The starting design is a 73-residue minibinder that lays a five-stranded sheet and its loops against a DUF6924 domain-containing protein from Streptomyces chattanoogensis. Every structure and outcome described here comes from computation, not from measurement at the bench.

Target sequence: MDQRLPRTPCPLLIRTDFTDPAAWAALRKVLRTPDPQDGFVAEVELLDDPAYENATPERIVQLAPYGEPEDHTYLFVADRTTLSAPGHPVLVLDLYEETRGDSVRAVATELHGVEANLSIGNLDFHDYGSAADDDGVFRGF

Starting design: MKITLLEEYEKKLRNGRISRKFLFRLDNGKEVLISELEDRYKFYQYKNGIAIGNKHKLYDELSLEIIEEFVER

The predicted pose of the binder on its target:
């Protein structure tokens, strides 16, 4: 596949597993449901295109826009793990030049906070990596 | 409601852009972090150093009236 990822106002959340439509629908419901305590949702653009089926994180990094100030320095991937594991652990993929390709998993209910704090530079990938559980999944501070 | 400015600072983002931050405290003890980028403002509840949420509202200005509007929603 040679299709570059689109530039979008919000960071992408890219679907790479298409084997379970019900799980994808469930993830979308979580992502669009305002947080019961603060009312917020993650500001992401969903990319639901079979052209990216089974794309690896390494391939996604290659396809991501790069080099312009407005380019996002992170994006999100909903892969097989995301759609099949409890909590829908989304892959958060680092696009910053010096750490490009690093990642952390975050449960879908925490994605709004991850997106917000990364977007304004309040927290960084190592803050989430350090706070992840022993299984490498960030489930909240 | 009394709204107190605790801190105003700049943050150099990873892409080199400069963001201005304003941290306010409300009478009820809650804090609001306001992040400015290119004259557009996003408002967050702020707790223990963490920005927690965004009501999907982007403001073109910063004022005490807008802060009050944000916290009352």
């Amino acid at each position: 596949m040679d299709q570059r990822l689109p530039r979008t106002p919000c960071p992408l959340l890219i679907r790479t597993d298409f084997t379970d439509p019900a799980a994808w629908a469930a993830l979308r419901k979580v992502l669009r449901t305002p947080d019961p305590q603060d009312g917020f949702v993650a500001e992401v653009e969903l990319l639901d295109d079979p052209a990216y089926e089974n794309a690896t994180p390494e391939r996604i990094v290659q396809l991501a826009p790069y080099g312009e100030p407005e380019d996002h320095t992170y994006l999100f991937v909903a892969d097989r793990t995301t759609l099949s594991a409890p909590g829908h652990p989304v892959l958060v993929l680092d696009l910053y030049e010096e750490t490009r390709g690093d990642s952390v998993r975050a449960v879908a209910t925490e994605l709004h906070g991850v997106e917000a704090n990364l977007s304004i530079g309040n927290l960084d990938f190592h803050d989430y990596g350090s706070a992840a559980d022993d299984d490498g999944v960030f489930r909240g501070f | 409601m009394k709204i107190t400015l605790l801190e105003e600072y700049e943050k150099k983002l990873r892409n080199g852009r400069i963001s201005r931050k304003f941290l306010f405290r409300l009478d009820n003890g809650k804090e609001v972090l306001i992040s400015e980028l290119e004259d557009r403002y996003k408002f967050y509840q702020y707790k223990n150093g963490i920005a927690i949420g965004n009501k999907h509202k982007l403001y073109d200005e910063l004022s005490l009236e807008i802060i009050e509007e944000f916290v009352e929603r």

The binder's fifth strand runs along a target helix, with backbone hydrogen bonds from Ala51 to target Asn117 and from Gly49 to target Asn122. Binder Leu13, Lys21, Ser35 and Tyr44 gather around target Ile120. On one flank, binder Arg14 forms salt bridges with target Asp94 and Asp124; on the other, the binder loop from Asn54 to His56 meets target Phe40, Val41 and Glu43. This design is the current lead, and each mutant is built on, and compared with, the lead of the moment.

Under Ala51His and His56Met, predicted affinity for the target falls sharply. The mutant cannot be placed reliably, so its contacts are unknown. Methionine cannot repeat His56's side-chain hydrogen bonds to target Val41 and Glu43, and histidine may crowd the backbone contact at position 51. Either could be responsible.

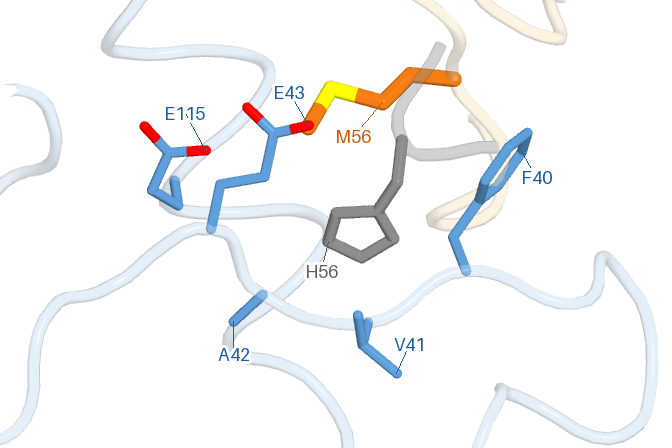
His56Met near target Phe40, Val41 and Glu43, with the mutant laid onto the earlier design's pose, the old side chain gray, the new one orange and target residues blue. Dashes in these pictures mark polar contacts in a single prediction; the text counts only contacts that most of the models share.

With Lys21Met, Leu33Phe and Tyr46Val in place, the binder is predicted to underperform the current lead. Phe33 rests more fully against target Ile120 than leucine does, but Met21 loses both lysine's packing there and its hydrogen bond to that residue's backbone. Val46 gives up a light touch on target Asn122. The added hydrophobic contact apparently fails to cover the losses.

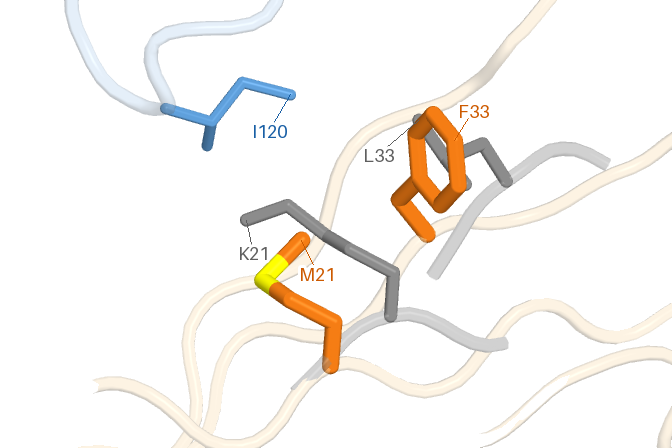
Lys21Met and Leu33Phe beside target Ile120.

Introduce Arg17Gln, Tyr44Phe and Ile52Leu, and the prediction is an improvement in binding. Phe44 stays against target Ile120, though without tyrosine's contact to target Ala116. Gln17 leaves target Pro69, and Leu52 loses a faint contact with target Asp38 and Phe40. Dropping a hydroxyl may suit the nonpolar surface at Ile120, but the contacts do not explain the gain. All three substitutions pass into the new lead.

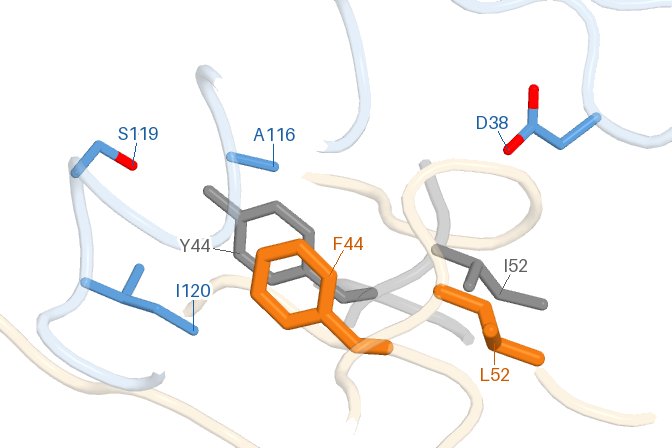
Tyr44Phe and Ile52Leu with target Asp38, Ala116, Ser119 and Ile120.

For Lys11Met, Arg14Asn and Lys42Phe, the predicted binding outlook is negative. Met11 keeps the contact with target Gly121, while Phe42 loses a marginal one with target Glu43 and Ser119. Asn14 still lies against target Thr73 and Tyr96, but a short, neutral amide cannot maintain arginine's salt bridge to target Asp94, a plausible cost.

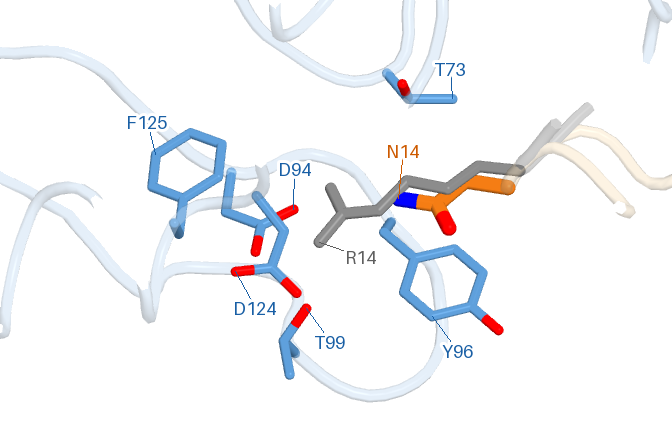
Arg14Asn among target Thr73, Asp94, Tyr96 and Asp124.

Modelled affinity after Lys21Tyr and Tyr46Phe stands far below that of the current lead. Tyr21 preserves the packing and hydrogen bond at target Ile120, and Phe46 sits more firmly against target Asn122. Binder Arg14 slips off target Thr73, but other contacts appear, leaving so large a drop unexplained.

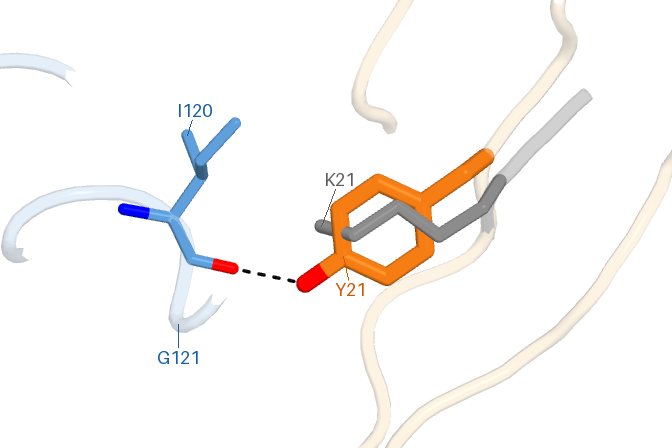
Lys21Tyr beside target Ile120 and Gly121.

Versus the current lead, a mutant with Lys21Tyr and Ile50Phe is expected to bind much worse. No dependable pose emerges. In the lead, Ile50 nestles against target Leu123 and Phe141, where a rigid ring might fit poorly. However, Lys21Tyr also features in the previous steep decline, so Phe50 need not be the cause.

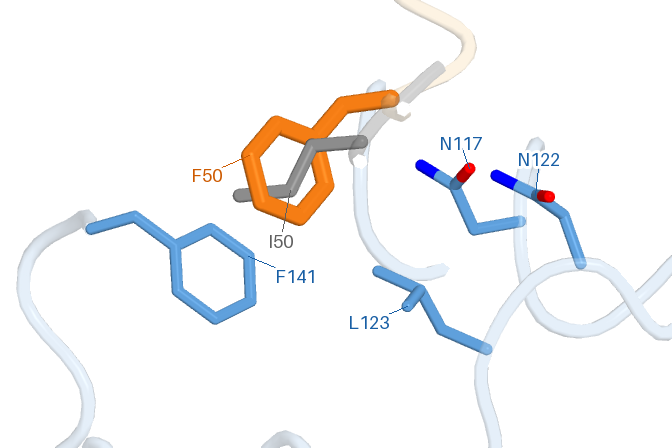
Ile50Phe with target Asn117, Asn122, Leu123 and Phe141.

Under Ala51Tyr and Lys57Phe, computed affinity goes down steeply, and the binding arrangement becomes uncertain. Lys57 has no lasting contact to lose, whereas Ala51 bonds through its backbone to target Asn117. Backbone bonds demand a close approach, which a bulky tyrosine could obstruct.

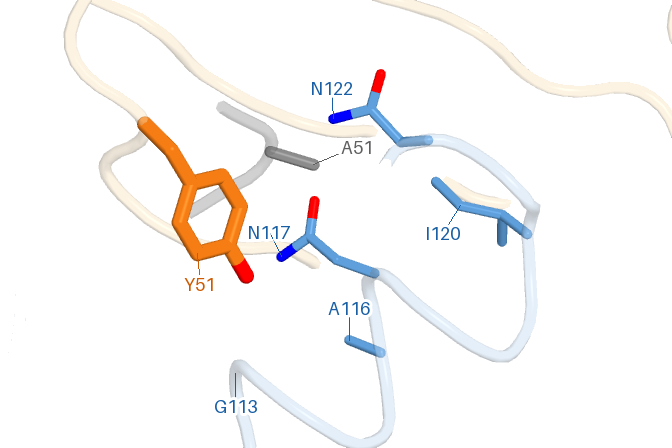
Ala51Tyr near target Gly113, Ala116 and Asn117, with the mutant laid onto the earlier design's pose.

With Lys21Trp and Gly53His in place, the binder falls far short of the current lead in predicted binding. Its position on the target is unresolved. Tryptophan puts a large ring where lysine reaches the backbone of target Ile120. Gly53 skims target Asp38, Phe40 and His112, and may leave little room for a side chain.

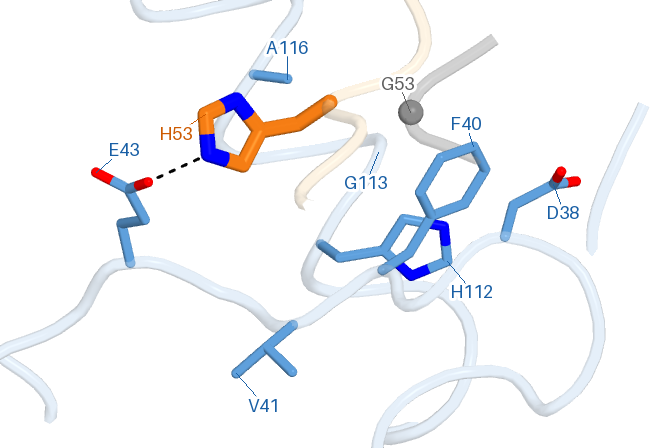
Gly53His near target Asp38, Phe40, His112 and Gly113.

Introduce Arg14His and Asn54Lys, and a large decline in binding is predicted. Lys54 trades asparagine's light contacts for salt bridges with target Glu43 and Glu115. His14 remains against target Thr73 and Tyr96 but, like Asn14, loses the salt bridge to target Asp94. New charge pairs on one flank do not necessarily replace one lost on the other.

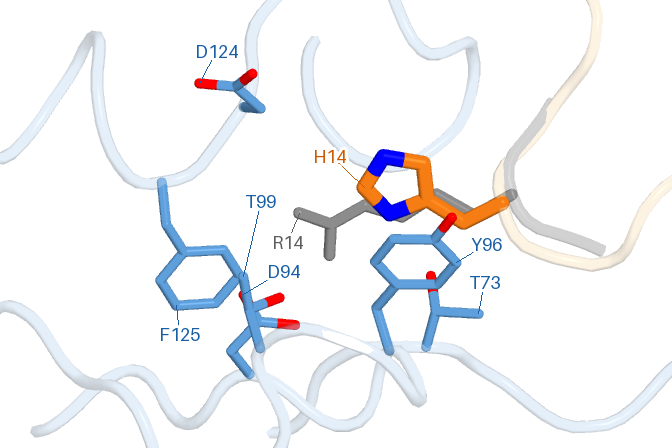
Arg14His among target Thr73, Asp94, Tyr96 and Asp124.

For Lys11Leu, His56Arg and Lys57Arg, the modelled outlook for binding is unfavorable. Leu11 only grazes target Gly121, against which the longer lysine rests. Arg56 gives up histidine's contact with target Phe40 and merely brushes target Glu43, despite their opposite charges. Arg57 stays unengaged. Looser contact at positions 11 and 56 may account for the decline.

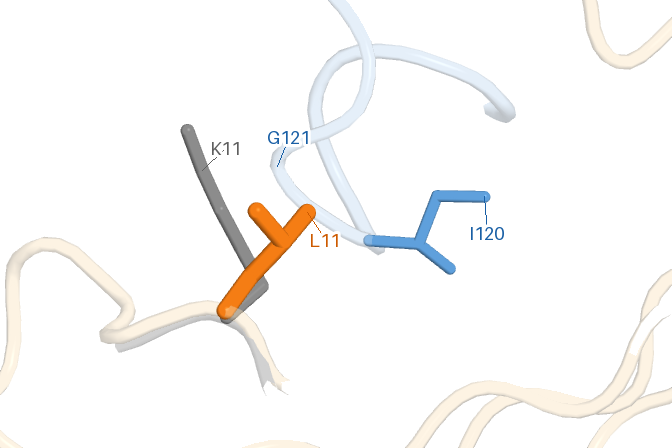
Lys11Leu beside target Ile120 and Gly121.

Predicted affinity after Phe44Val and Tyr46Gln stands below that of the current lead. Val44 still reaches target Ile120, though it offers less surface than an aromatic ring. Gln46 loses the slight contact with target Asn122, and binder Ile50 parts from target Phe141. Thinner hydrophobic packing is a reasonable inference.

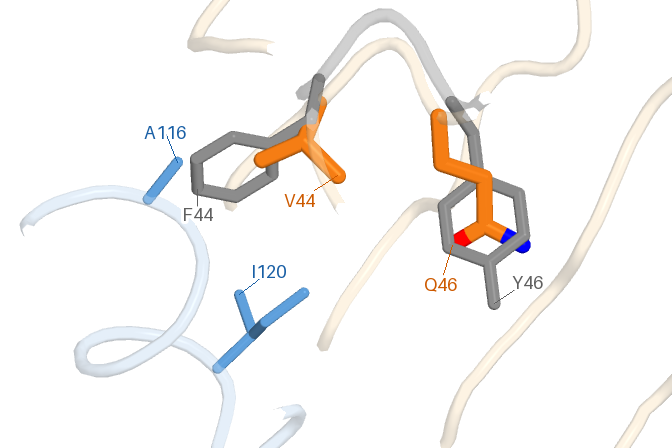
Phe44Val and Tyr46Gln with target Ala116 and Ile120, the old binder laid onto the new pose.

Versus the current lead, the combination of Leu33Met, Ala51Leu and Asn54Leu binds far worse in the prediction. It finds no convincing placement. Leu33 and Asn54 are only marginal contacts in the lead. Ala51, at target Asn117, has now been enlarged in three badly faring mutants, which suggests a tight space, although it never changes alone.

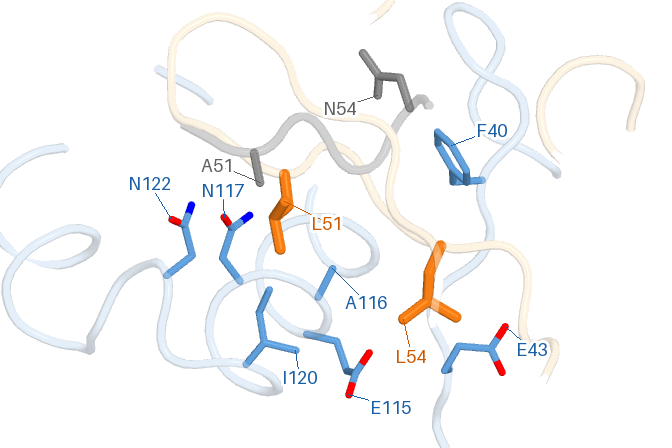
Ala51Leu and Asn54Leu with target Phe40, Glu43, Ala116 and Asn117.

Under Lys55Asn and Lys57Val, predicted affinity holds roughly steady. Asn55 grazes target Phe40 much as lysine does, and position 57 stays clear of the target. These loop positions seem to contribute little, and neither substitution is carried forward.

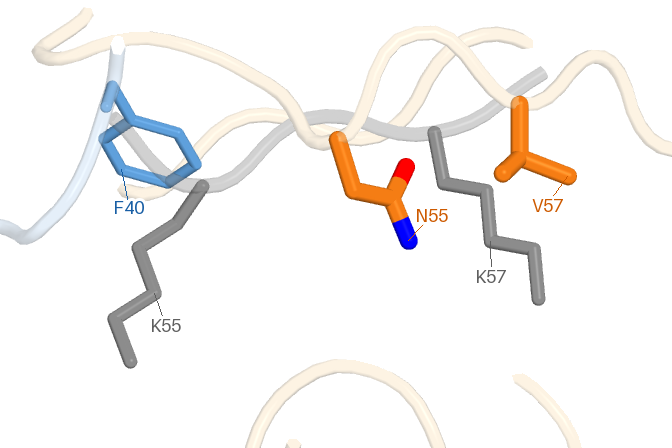
Lys55Asn and Lys57Val near target Phe40, with the old binder laid onto the new pose.

With Phe44His and Ile50Val in place, the binder is expected to trail the current lead. Both keep their partners: target Ile120 for His44, and target Leu123 and Phe141 for Val50. Binder Tyr46 even gains a hydrogen bond to target Asn122. Histidine is more polar than phenylalanine and valine smaller than isoleucine, so the same contacts may be worth less.

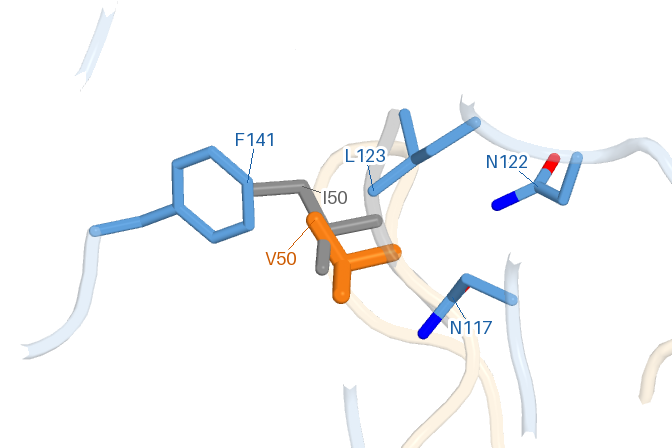
Ile50Val with target Asn117, Asn122, Leu123 and Phe141.

Introduce Lys11Met, Lys21Val and His56Val, and what you get is a steep fall in predicted binding. Met11 again holds its place at target Gly121. The short valines, however, lose touch with target Ile120 at position 21 and target Phe40 at position 56. A hydrophobic side chain offers little if it cannot reach its partner.

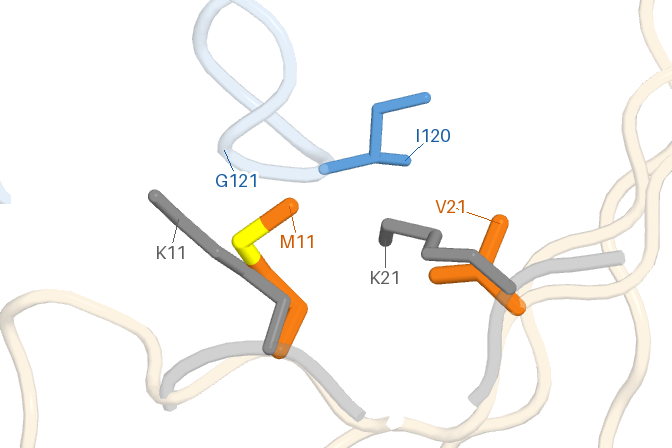
Lys11Met and Lys21Val beside target Ile120 and Gly121.

For Asn15Leu, Leu33Met and Gly53Asn, the computed binding outlook is strongly negative. The pose is too uncertain to read. Leucine's side chain cannot replace Asn15's hydrogen bond to the backbone of target Pro69, and Asn53 adds bulk near target Phe40 and His112. Neither effect can be separated from that of Met33.

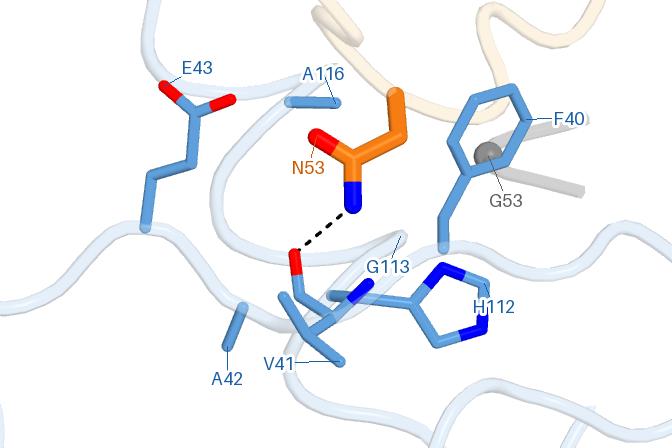
Gly53Asn near target Phe40, Val41, His112 and Gly113.

Expected affinity after Lys21Gln and Gly53Ala stands far below that of the current lead. Again there is no trustworthy pose. Glutamine is shorter than lysine and uncharged, so it may miss the backbone of target Ile120. Even a methyl at position 53 could crowd the target or restrict a backbone shape that glycine allows.

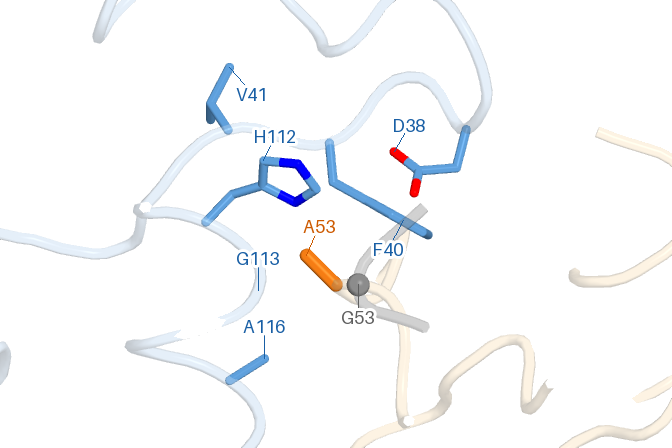
Gly53Ala near target Asp38, Phe40, His112 and Gly113.

Versus the current lead, a mutant with Leu13Phe and His56Ser is predicted to bind much worse, and its placement is unclear. Leu13 lightly borders target Ser119, Ile120 and Gly121, where a ring might not fit. Serine may be too small to reach target Phe40 as His56 does.

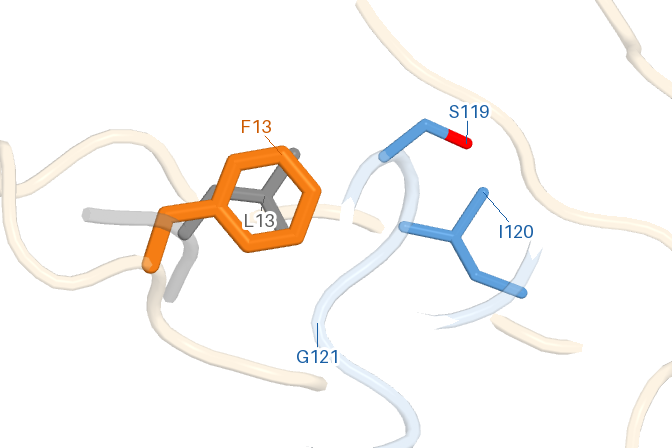
Leu13Phe beside target Ser119, Ile120 and Gly121.

Under Phe43Ala and Tyr46Met, predicted affinity goes up substantially. Neither residue at position 43 engages the target, and Met46 only brushes target Asn122, as tyrosine does. Elsewhere, binder Lys11 gains a hydrogen bond to the backbone of target Gly121, Gln17 meets target Pro69, and Gln45 meets target Phe40, while binder Ser35 leaves target Ile120. Removing two rings may let the sheet settle differently, but similar gains appear in weaker mutants, so the contacts do not fully explain the result. Both substitutions are kept.

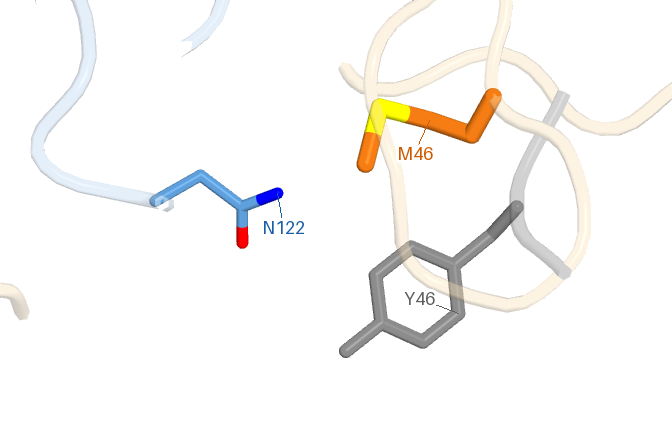
Tyr46Met beside target Asn122.

This mutant is the best design overall, combining Arg17Gln, Phe43Ala, Tyr44Phe, Tyr46Met and Ile52Leu. It has a confidently modelled interface and is predicted to bind far better than the start.

Final design: MKITLLEEYEKKLRNGQISRKFLFRLDNGKEVLISELEDRYKAFQMKNGIALGNKHKLYDELSLEIIEEFVER

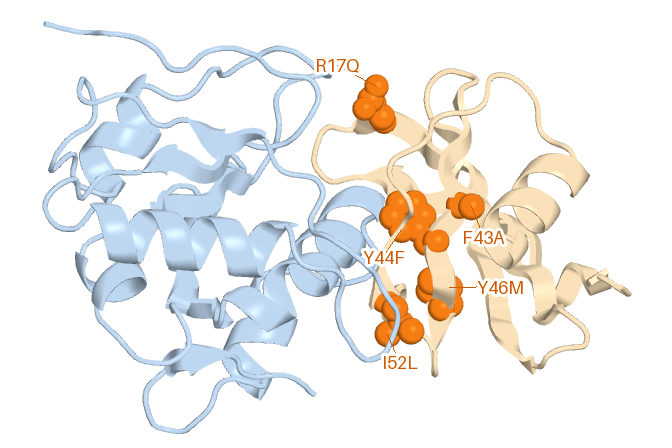
The whole final complex, with the target pale blue, the binder pale orange and side chains that differ from the start as orange spheres.

Because substitutions always come in groups, the lessons for individual positions are inferences. The predictions favor a fifth strand that lies close to the target, with backbone hydrogen bonds from binder Gly49, Ala51 and Leu52 to target Asn122, Asn117 and His112, respectively. Keeping alanine at 51 and glycine at 53 appears to preserve that approach. They also favor nonpolar cover, with binder Phe44 over target Ala116 and Ile120, Ile50 against target Phe141, and Leu52 and Phe70 against target Phe40.

Around this center, the preferred side chains are polar and able to reach their partners: binder Lys21 and Lys11 for the backbones of target Ile120 and Gly121, Arg14 for target Asp94, Asn15 for the backbone of target Pro69, and His56 for target Val41 and Glu43. Binder positions 55 and 57 look more tolerant, and alanine at 43 with methionine at 46 is favored as a pair. The predictions argue against enlarging 51 or 53, replacing Lys21 or His56, losing the charge at 14, and making 44 smaller or more polar.